# Redesigning a Helical Minibinder Against a Listeria DUF1642 Domain

The target is a DUF1642 domain-containing protein from Listeria, and the binder is an 80-residue helical minibinder.

Target sequence: MRVYHTETQEDFNALMEELEREGCKWSIGHKPTEGTYCWRRYGTEMVVYVKNKDLTIGHIGDVQGALLIEKYTKEPLYYVQFVDNNKGYLNVRSDGSKSLNNSVQNDIFKTQFTEAEIKEMDERYWQFAVLVDEVAE

Starting binder sequence: MRRLAREVRRLVRRLKRLARESRDPEERAFLIDTAILLVAAYRNGFKVPLRNRAKNPEARRVVREVIRALRAIKRYYAAQ

Here is the predicted structure of the unmutated complex.
Amino acid sequence: MRVYHTETQEDFNALMEELEREGCKWSIGHKPTEGTYCWRRYGTEMVVYVKNKDLTIGHIGDVQGALLIEKYTKEPLYYVQFVDNNKGYLNVRSDGSKSLNNSVQNDIFKTQFTEAEIKEMDERYWQFAVLVDEVAE
Amino acid sequence: MRRLAREVRRLVRRLKRLARESRDPEERAFLIDTAILLVAAYRNGFKVPLRNRAKNPEARRVVREVIRALRAIKRYYAAQ
């Protein structure tokens, strides 16, 4: 059995997306992402229990001392901006082809990446990484 | 506790149906949440302060039944 704790609504939403990719469901049969509003009621007092892909909720203070509480944090996303203008952003298509353009991400062009994704493409790209949350576009 | 289990299952089914039928996204989310929390209370003793936010009259009635079930669950765990 795994136990997760989150510190923000954004972290909780990201945890639900990850658990959904793992094939987990709430005990009532719903997808994890269909229950993201639970965070609003309990915030940092709640934990998520995962057992055999079955999800339920508990209070952090009630977790048995033998269980490790895993802190889950939404992985930050970055643009890769090679040129300091609105067309200097790395765009990657599903076939792996790369181009420079605006920062708009859609079904065709990926512009937002994790640290690991950037370094996997080329470690030298990391020096051009800019947090998505710090760019107003 | 077996009677509580049957009541929880019945209420969950009703909450899920009402959520599927609701045209209000906020009401739908509230009903799904309520079902998730009812199961958490039953299985884990999770204390659930709940305020009835349902708009649909049938949904409001079902949520009142859920509140009564939550009180019964709370009493069960307090007697442990």
């Amino acid at each position: 059995m795994r136990v997760y704790h989150t510190e923000t609504q954004e972290d909780f939403n990201a945890l639900m997306e990850e658990l959904e990719r793992e094939g987990c469901k709430w005990s009532i049969g719903h997808k994890p992402t269909e229950g993201t509003y639970c965070w609003r009621r309990y915030g940092t007092e709640m934990v998520v229990y995962v057992k055999n892909k079955d999800l339920t909720i508990g209070h952090i203070g009630d977790v048995q001392g033998a269980l490790l509480i895993e802190k889950y944090t939404k992985e930050p996303l970055y643009y890769v901006q090679f040129v300091d203008n609105n067309k200097g952003y790395l765009n990657v298509r599903s076939d792996g082809s790369k181009s420079l353009n605006n920062s708009v991400q859609n079904d065709i062009f990926k512009t937002q990446f994790t640290e690991a994704e950037i370094k996997e493409m080329d470690e030298r790209y990391w020096q051009f990484a800019v947090l998505v949350d710090e760019v107003a576009e | 506790m077996r009677r509580l289990a049957r009541e929880v299952r019945r209420l969950v089914r009703r909450l899920k149906r009402l959520a599927r039928e609701s045209r209000d996204p906020e009401e739908r989310a509230f009903l799904i949440d309520t079902a998730i929390l009812l199961v958490a209370a039953y299985r884990n003793g999770f204390k659930v302060p709940l305020r009835n936010r349902a708009k649909n009259p049938e949904a409001r009635r079902v949520v009142r039944e859920v509140i009564r079930a939550l009180r019964a669950i709370k009493r069960y765990y307090a007697a442990q």

Every structure and every binding effect described here is computed from models, not measured at the bench.

The modelled site combines three parts of the target: the loop around W26, S27, I28 and H30; the helical stretch from E34 to Y42; and strand residues including Y49, D54, T56 and I57. The binder covers it mainly with its second helix. There I36 packs against the target's W26, I28, C38 and I57, while R43 forms a salt bridge with D54. From the first helix, V12 and K16 reach I28. In the loop after the second helix, F46 rests on Y42, I57, G58 and H59. Each mutant below is compared with the parent sequence, the best design at that point.

## 1. F30V + D33G

Both mutations lie in the binder's second helix, and together they are computed to be favorable. F30 only grazes the target's R41, whereas V30 packs on Y37. D33 gives up its packing on Y37 and C38 and its side-chain hydrogen bond to the C38 backbone; G33 keeps only slight contact. Elsewhere, E26 gains a salt bridge with R40, a pairing of opposite charges that plausibly helps. The mutations are not separated, so neither earns the credit alone. The double mutant becomes the parent sequence.

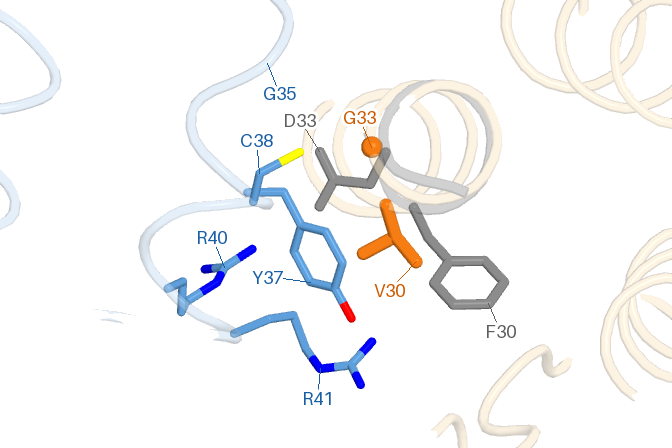
Close-up of F30V + D33G, with old side chains gray, new ones orange and the target's G35, Y37, C38, R40 and R41 blue. The close-ups each come from a single predicted structure, whose polar contacts are dashed; the text counts only contacts that most of the models share.

## 2. A29E

This mutation, at the edge of the second helix, is computed to be neutral. A29 lightly touches the target's Y37, and E29 does little more, brushing T36 and Y37. The added negative charge finds no partner in the model, which probably explains the lack of effect. The parent sequence is unchanged.

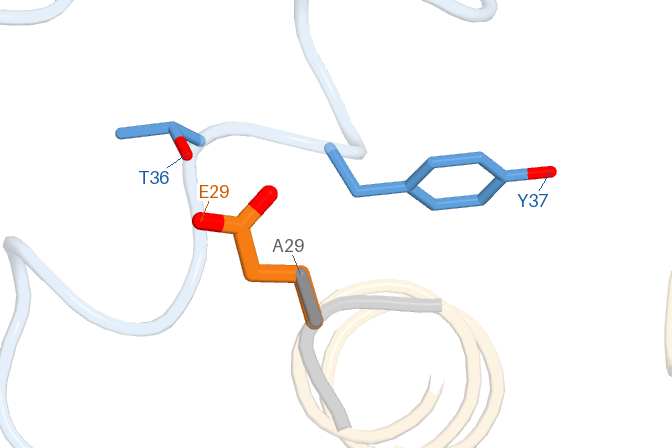
Close-up of A29E beside the target's T36 and Y37.

## 3. N44M

N44 sits near the end of the second helix, and replacing it with methionine is computed to be neutral. The asparagine side chain hydrogen-bonds to the target's T56 and to the backbone of I57. Methionine cannot make those bonds, but it packs on Y49 and T56 instead. The likely reading is an even trade of polar contacts for nonpolar ones. N44 stays in the parent sequence.

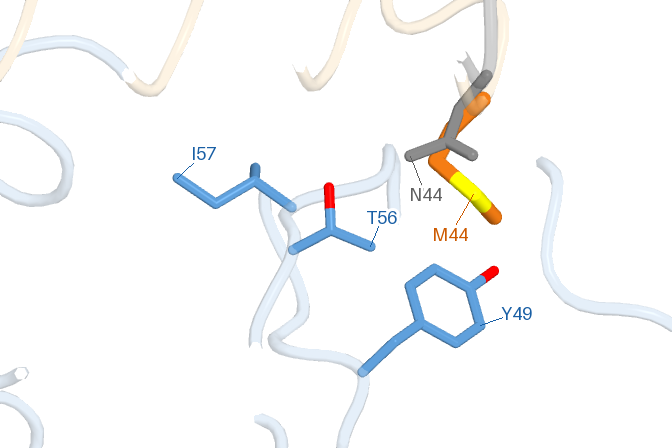
Close-up of N44M with the target's Y49, T56 and I57.

## 4. I36R

Placing arginine at the centre of the second helix's contact face is computed to be strongly unfavorable. I36 packs on the target's W26, I28, C38 and I57, a largely nonpolar surrounding. No dependable placement emerges for R36, so its own contacts cannot be described. A long, charged side chain is presumably a poor replacement for isoleucine here. I36 is kept.

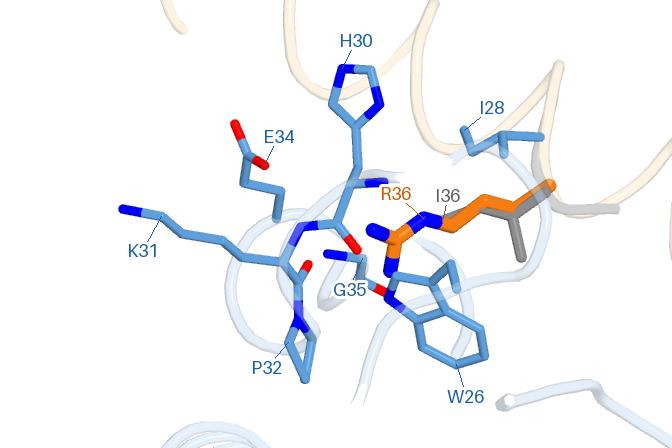
Close-up of I36R, laid onto the earlier design's pose, with the target's W26, I28, H30, K31, P32, E34 and G35.

## 5. A40G

Trimming this second-helix alanine to glycine is computed to be favorable. A40 packs on the target's I57, and G40 scarcely reaches it. In exchange, two neighbors do more: R43 packs on T56, and N44 packs on Y49. Perhaps the smaller residue gives those longer side chains room to settle, though the contacts alone do not prove it. G40 enters the parent sequence.

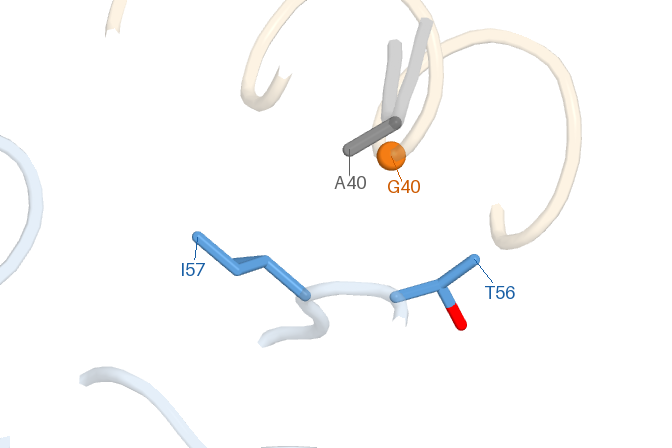
Close-up of A40G with the target's T56 and I57.

## 6. I36F + F46Y

One mutation falls in the second helix and the other in the following loop; the pair is computed to be strongly unfavorable. In the parent sequence, I36 packs on the target's W26, I28, C38 and I57, while F46 covers Y42, I57, G58 and H59. Neither new side chain can be placed reliably. The larger phenylalanine may not fit where isoleucine does, and tyrosine brings a polar hydroxyl to a nonpolar contact, but the pair leaves their shares unresolved. Both original residues remain.

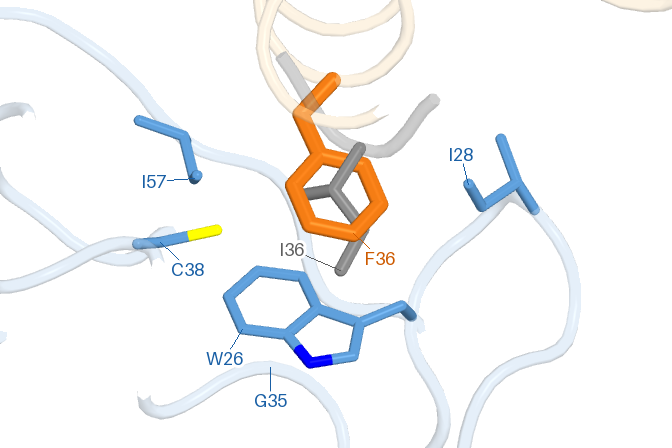
Close-up of I36F, from the double mutant, with the target's W26, I28, G35, C38 and I57.

## 7. I36V

This subtler change at the same helix position is computed to be unfavorable. V36 still packs on all four of isoleucine's partners, the target's W26, I28, C38 and I57, so the list of contacts does not explain the loss. Valine is smaller, however, and probably fills the space less completely. I36 stays.

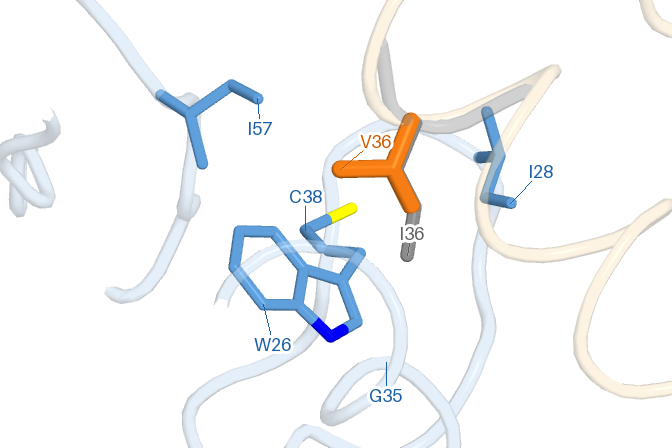
Close-up of I36V with the target's W26, I28, G35, C38 and I57.

## 8. I32N + A35F

These second-helix mutations are together computed to be strongly unfavorable. I32 packs on the target's H30 and E34, and A35 packs on I28. The model gives no trustworthy position for either replacement. Asparagine is more polar than isoleucine and phenylalanine far bulkier than alanine, so either could disturb the packing; the double mutant cannot say which does. The parent sequence keeps I32 and A35.

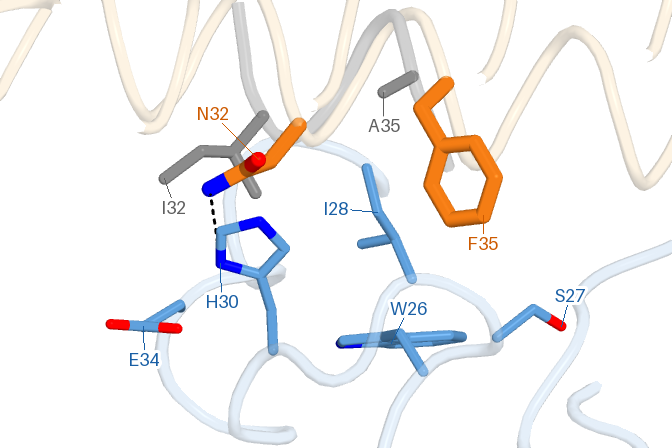
Close-up of I32N + A35F with the target's W26, S27, I28, H30 and E34.

## 9. F46L

In the loop after the second helix, leucine in place of phenylalanine is computed to be favorable. L46 packs on the same target residues as F46: Y42, I57, G58 and H59. The differences lie nearby. L37 gains packing on Y37 and R41 but loses C38, I32 loses E34, and the backbone of K47 gains a hydrogen bond to Y42. Leucine's smaller, nonaromatic side chain may let these neighbors settle better while keeping the contact greasy. L46 joins the parent sequence.

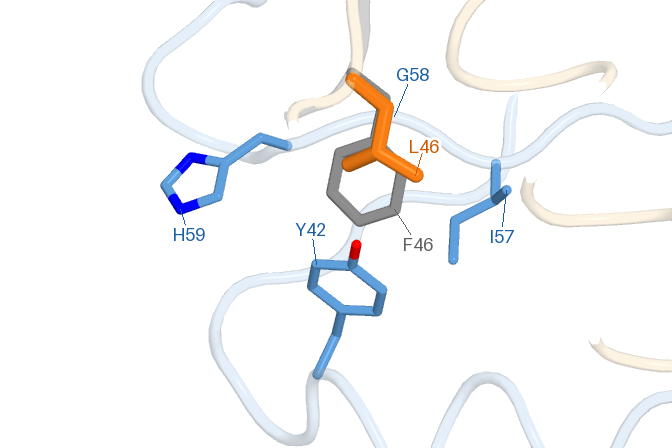
Close-up of F46L with the target's Y42, I57, G58 and H59.

## 10. G33V

Valine at this second-helix position is computed to be strongly unfavorable. G33 makes only slight contact with the target's Y37, and V33 has no reliable modelled placement. Valine adds bulk without the hydrogen-bonding ability of the original D33, which may be why it fares badly. Glycine is retained.

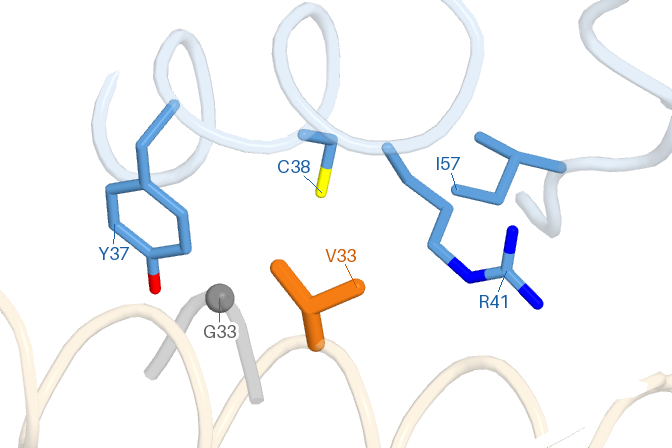
Close-up of G33V with the target's Y37, C38, R41 and I57.

## 11. K47D

Reversing the charge at this loop position is computed to be neutral. The contact that matters here, a hydrogen bond to the target's Y42, comes from the binder's backbone, and it persists with D47. Since neither side chain engages the target, the swap plausibly has little to alter. K47 stays.

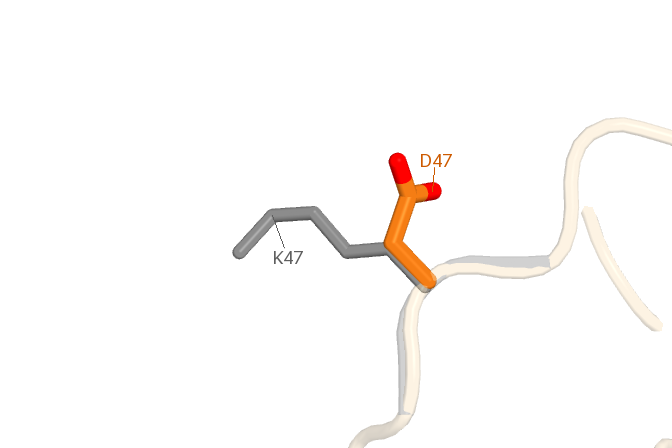
Close-up of K47D, where no target residue is close enough to be drawn.

## 12. K16E + N44L

This pair, one mutation in each of the two interface helices, is computed to be strongly unfavorable. K16 hydrogen-bonds through its side chain to the backbone of the target's I28 and packs on I28 and H30. N44 packs on Y49 and hydrogen-bonds to T56 and the I57 backbone. Neither replacement is placed with confidence. Reversing the charge at K16 is a plausible cause, since N44M is computed to be neutral in an earlier parent, but the two effects are not isolated. Both original residues stay.

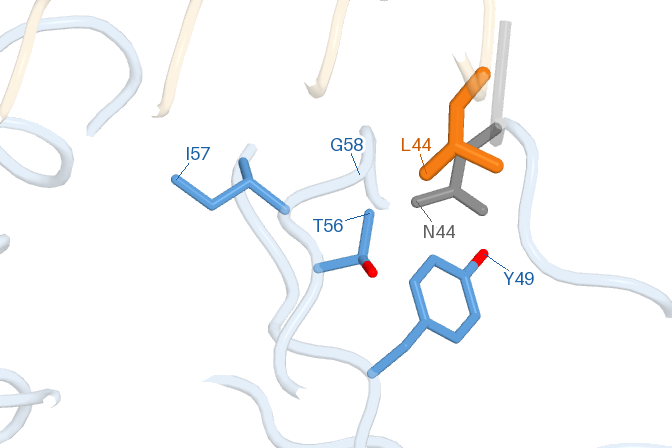
Close-up of N44L, from the double mutant, with the target's Y49, T56, I57 and G58.

## 13. V30D

Aspartate at this second-helix position is computed to be strongly unfavorable. It does gain a salt bridge with the target's R41 and a backbone hydrogen bond to the same residue. Yet V30's packing on Y37 disappears, as does L37's. The new charge pairing apparently does not repay the lost nonpolar contact with the aromatic ring. V30 remains.

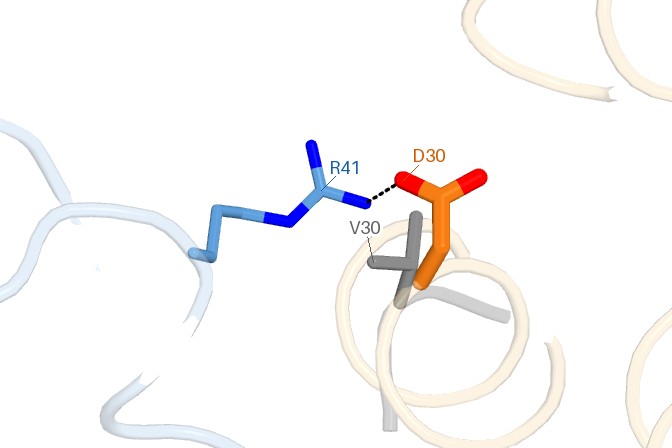
Close-up of V30D, the old binder laid onto the new pose, with the target's R41.

## 14. L50R

Swapping this loop leucine for arginine is computed to be unfavorable. Both residues only skim the target's R41. With R50, however, the binder's R53 also comes close to R41, and the backbone hydrogen bond from P49 to R41 is lost. Crowding positive charges together is a likely cause. L50 is kept.

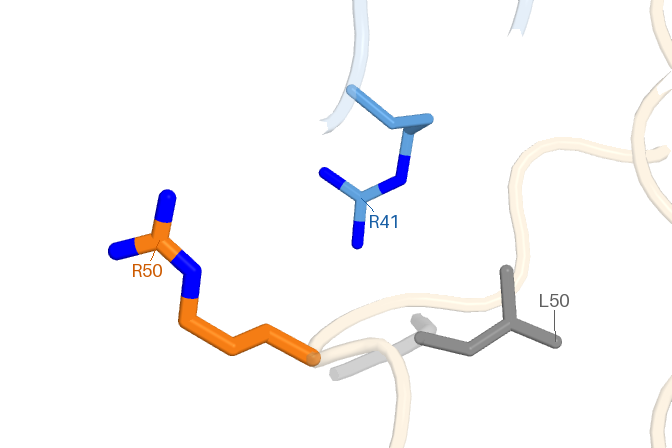
Close-up of L50R, the old binder laid onto the new pose, with the target's R41.

## 15. T34F

Phenylalanine at this second-helix position is computed to be unfavorable. T34 lightly touches the target's Y37; F34 finds no steady contact, and L37 loses its packing on R41. The large aromatic side chain seems to add bulk without a place to use it. T34 stays.

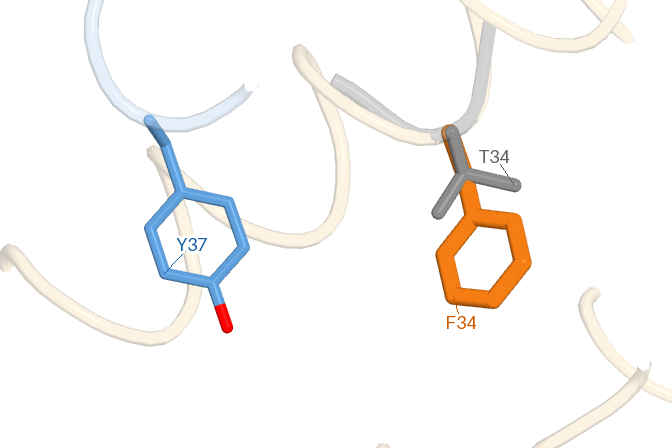
Close-up of T34F with the target's Y37.

## 16. T34V + V48A

This helix-and-loop pair is computed to be neutral. V34 touches the target's Y37 as lightly as T34 does, and A48 keeps V48's faint contact with R41 and Y42. L37 loses its packing on I57, with no visible net cost. Both changes are modest in size, which may be why little shifts. The parent sequence stands.

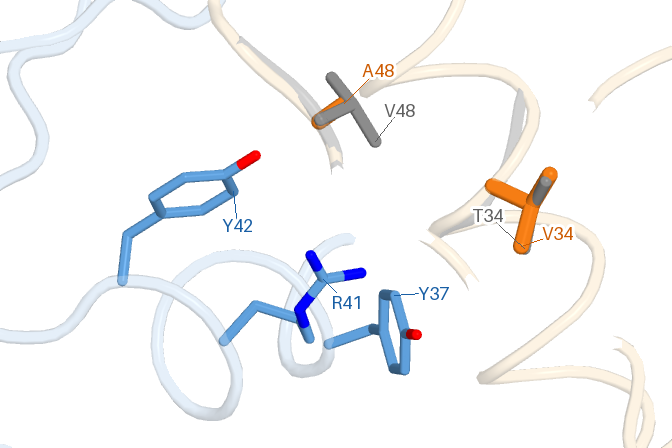
Close-up of T34V + V48A with the target's Y37, R41 and Y42.

## The final design

The best design carries F30V, D33G, A40G and F46L. Against the starting sequence, it is computed to be strongly favorable, with a confidently modelled interface.

Final binder sequence: MRRLAREVRRLVRRLKRLARESRDPEERAVLIGTAILLVGAYRNGLKVPLRNRAKNPEARRVVREVIRALRAIKRYYAAQ

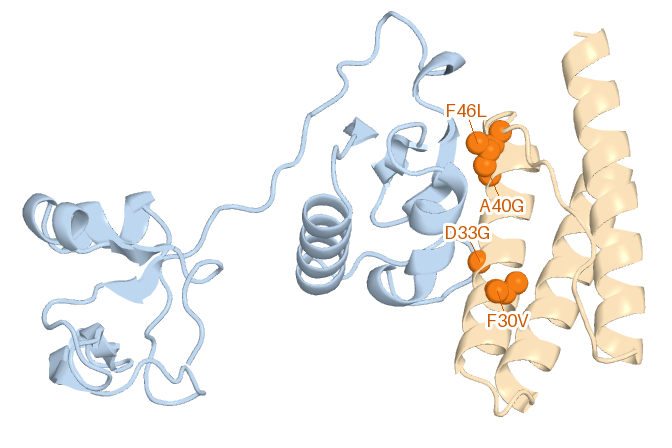
The whole final complex, with the target pale blue, the binder pale orange and the side chains that differ from the start shown as orange spheres.

## What this target wants from a binder

The predictions favor a nonpolar core on the second helix. Position 36 is the most demanding: isoleucine suits the pocket formed by the target's W26, I28 and C38, valine falls short, and arginine fails badly. Phenylalanine also does badly there, though only alongside F46Y. Position 30 favors valine against Y37 over aspartate, even when aspartate pairs with R41. In the loop, position 46 favors leucine over phenylalanine against Y42, I57, G58 and H59.

Small residues matter too. Glycine is favored over alanine at position 40 and over valine at position 33, while its advantage over aspartate at 33 is seen only together with F30V. Phenylalanine is best avoided at position 34.

Around this core, polar contacts appear useful: R43 with D54, E26 with R40, and K16 with the I28 backbone, although K16 is tested only in a pair. N44 tolerates methionine, so its hydrogen bonds seem replaceable by packing. Finally, the predictions advise against adding positive charge near the target's R41, while positions 29 and 47 appear tolerant of the changes tried.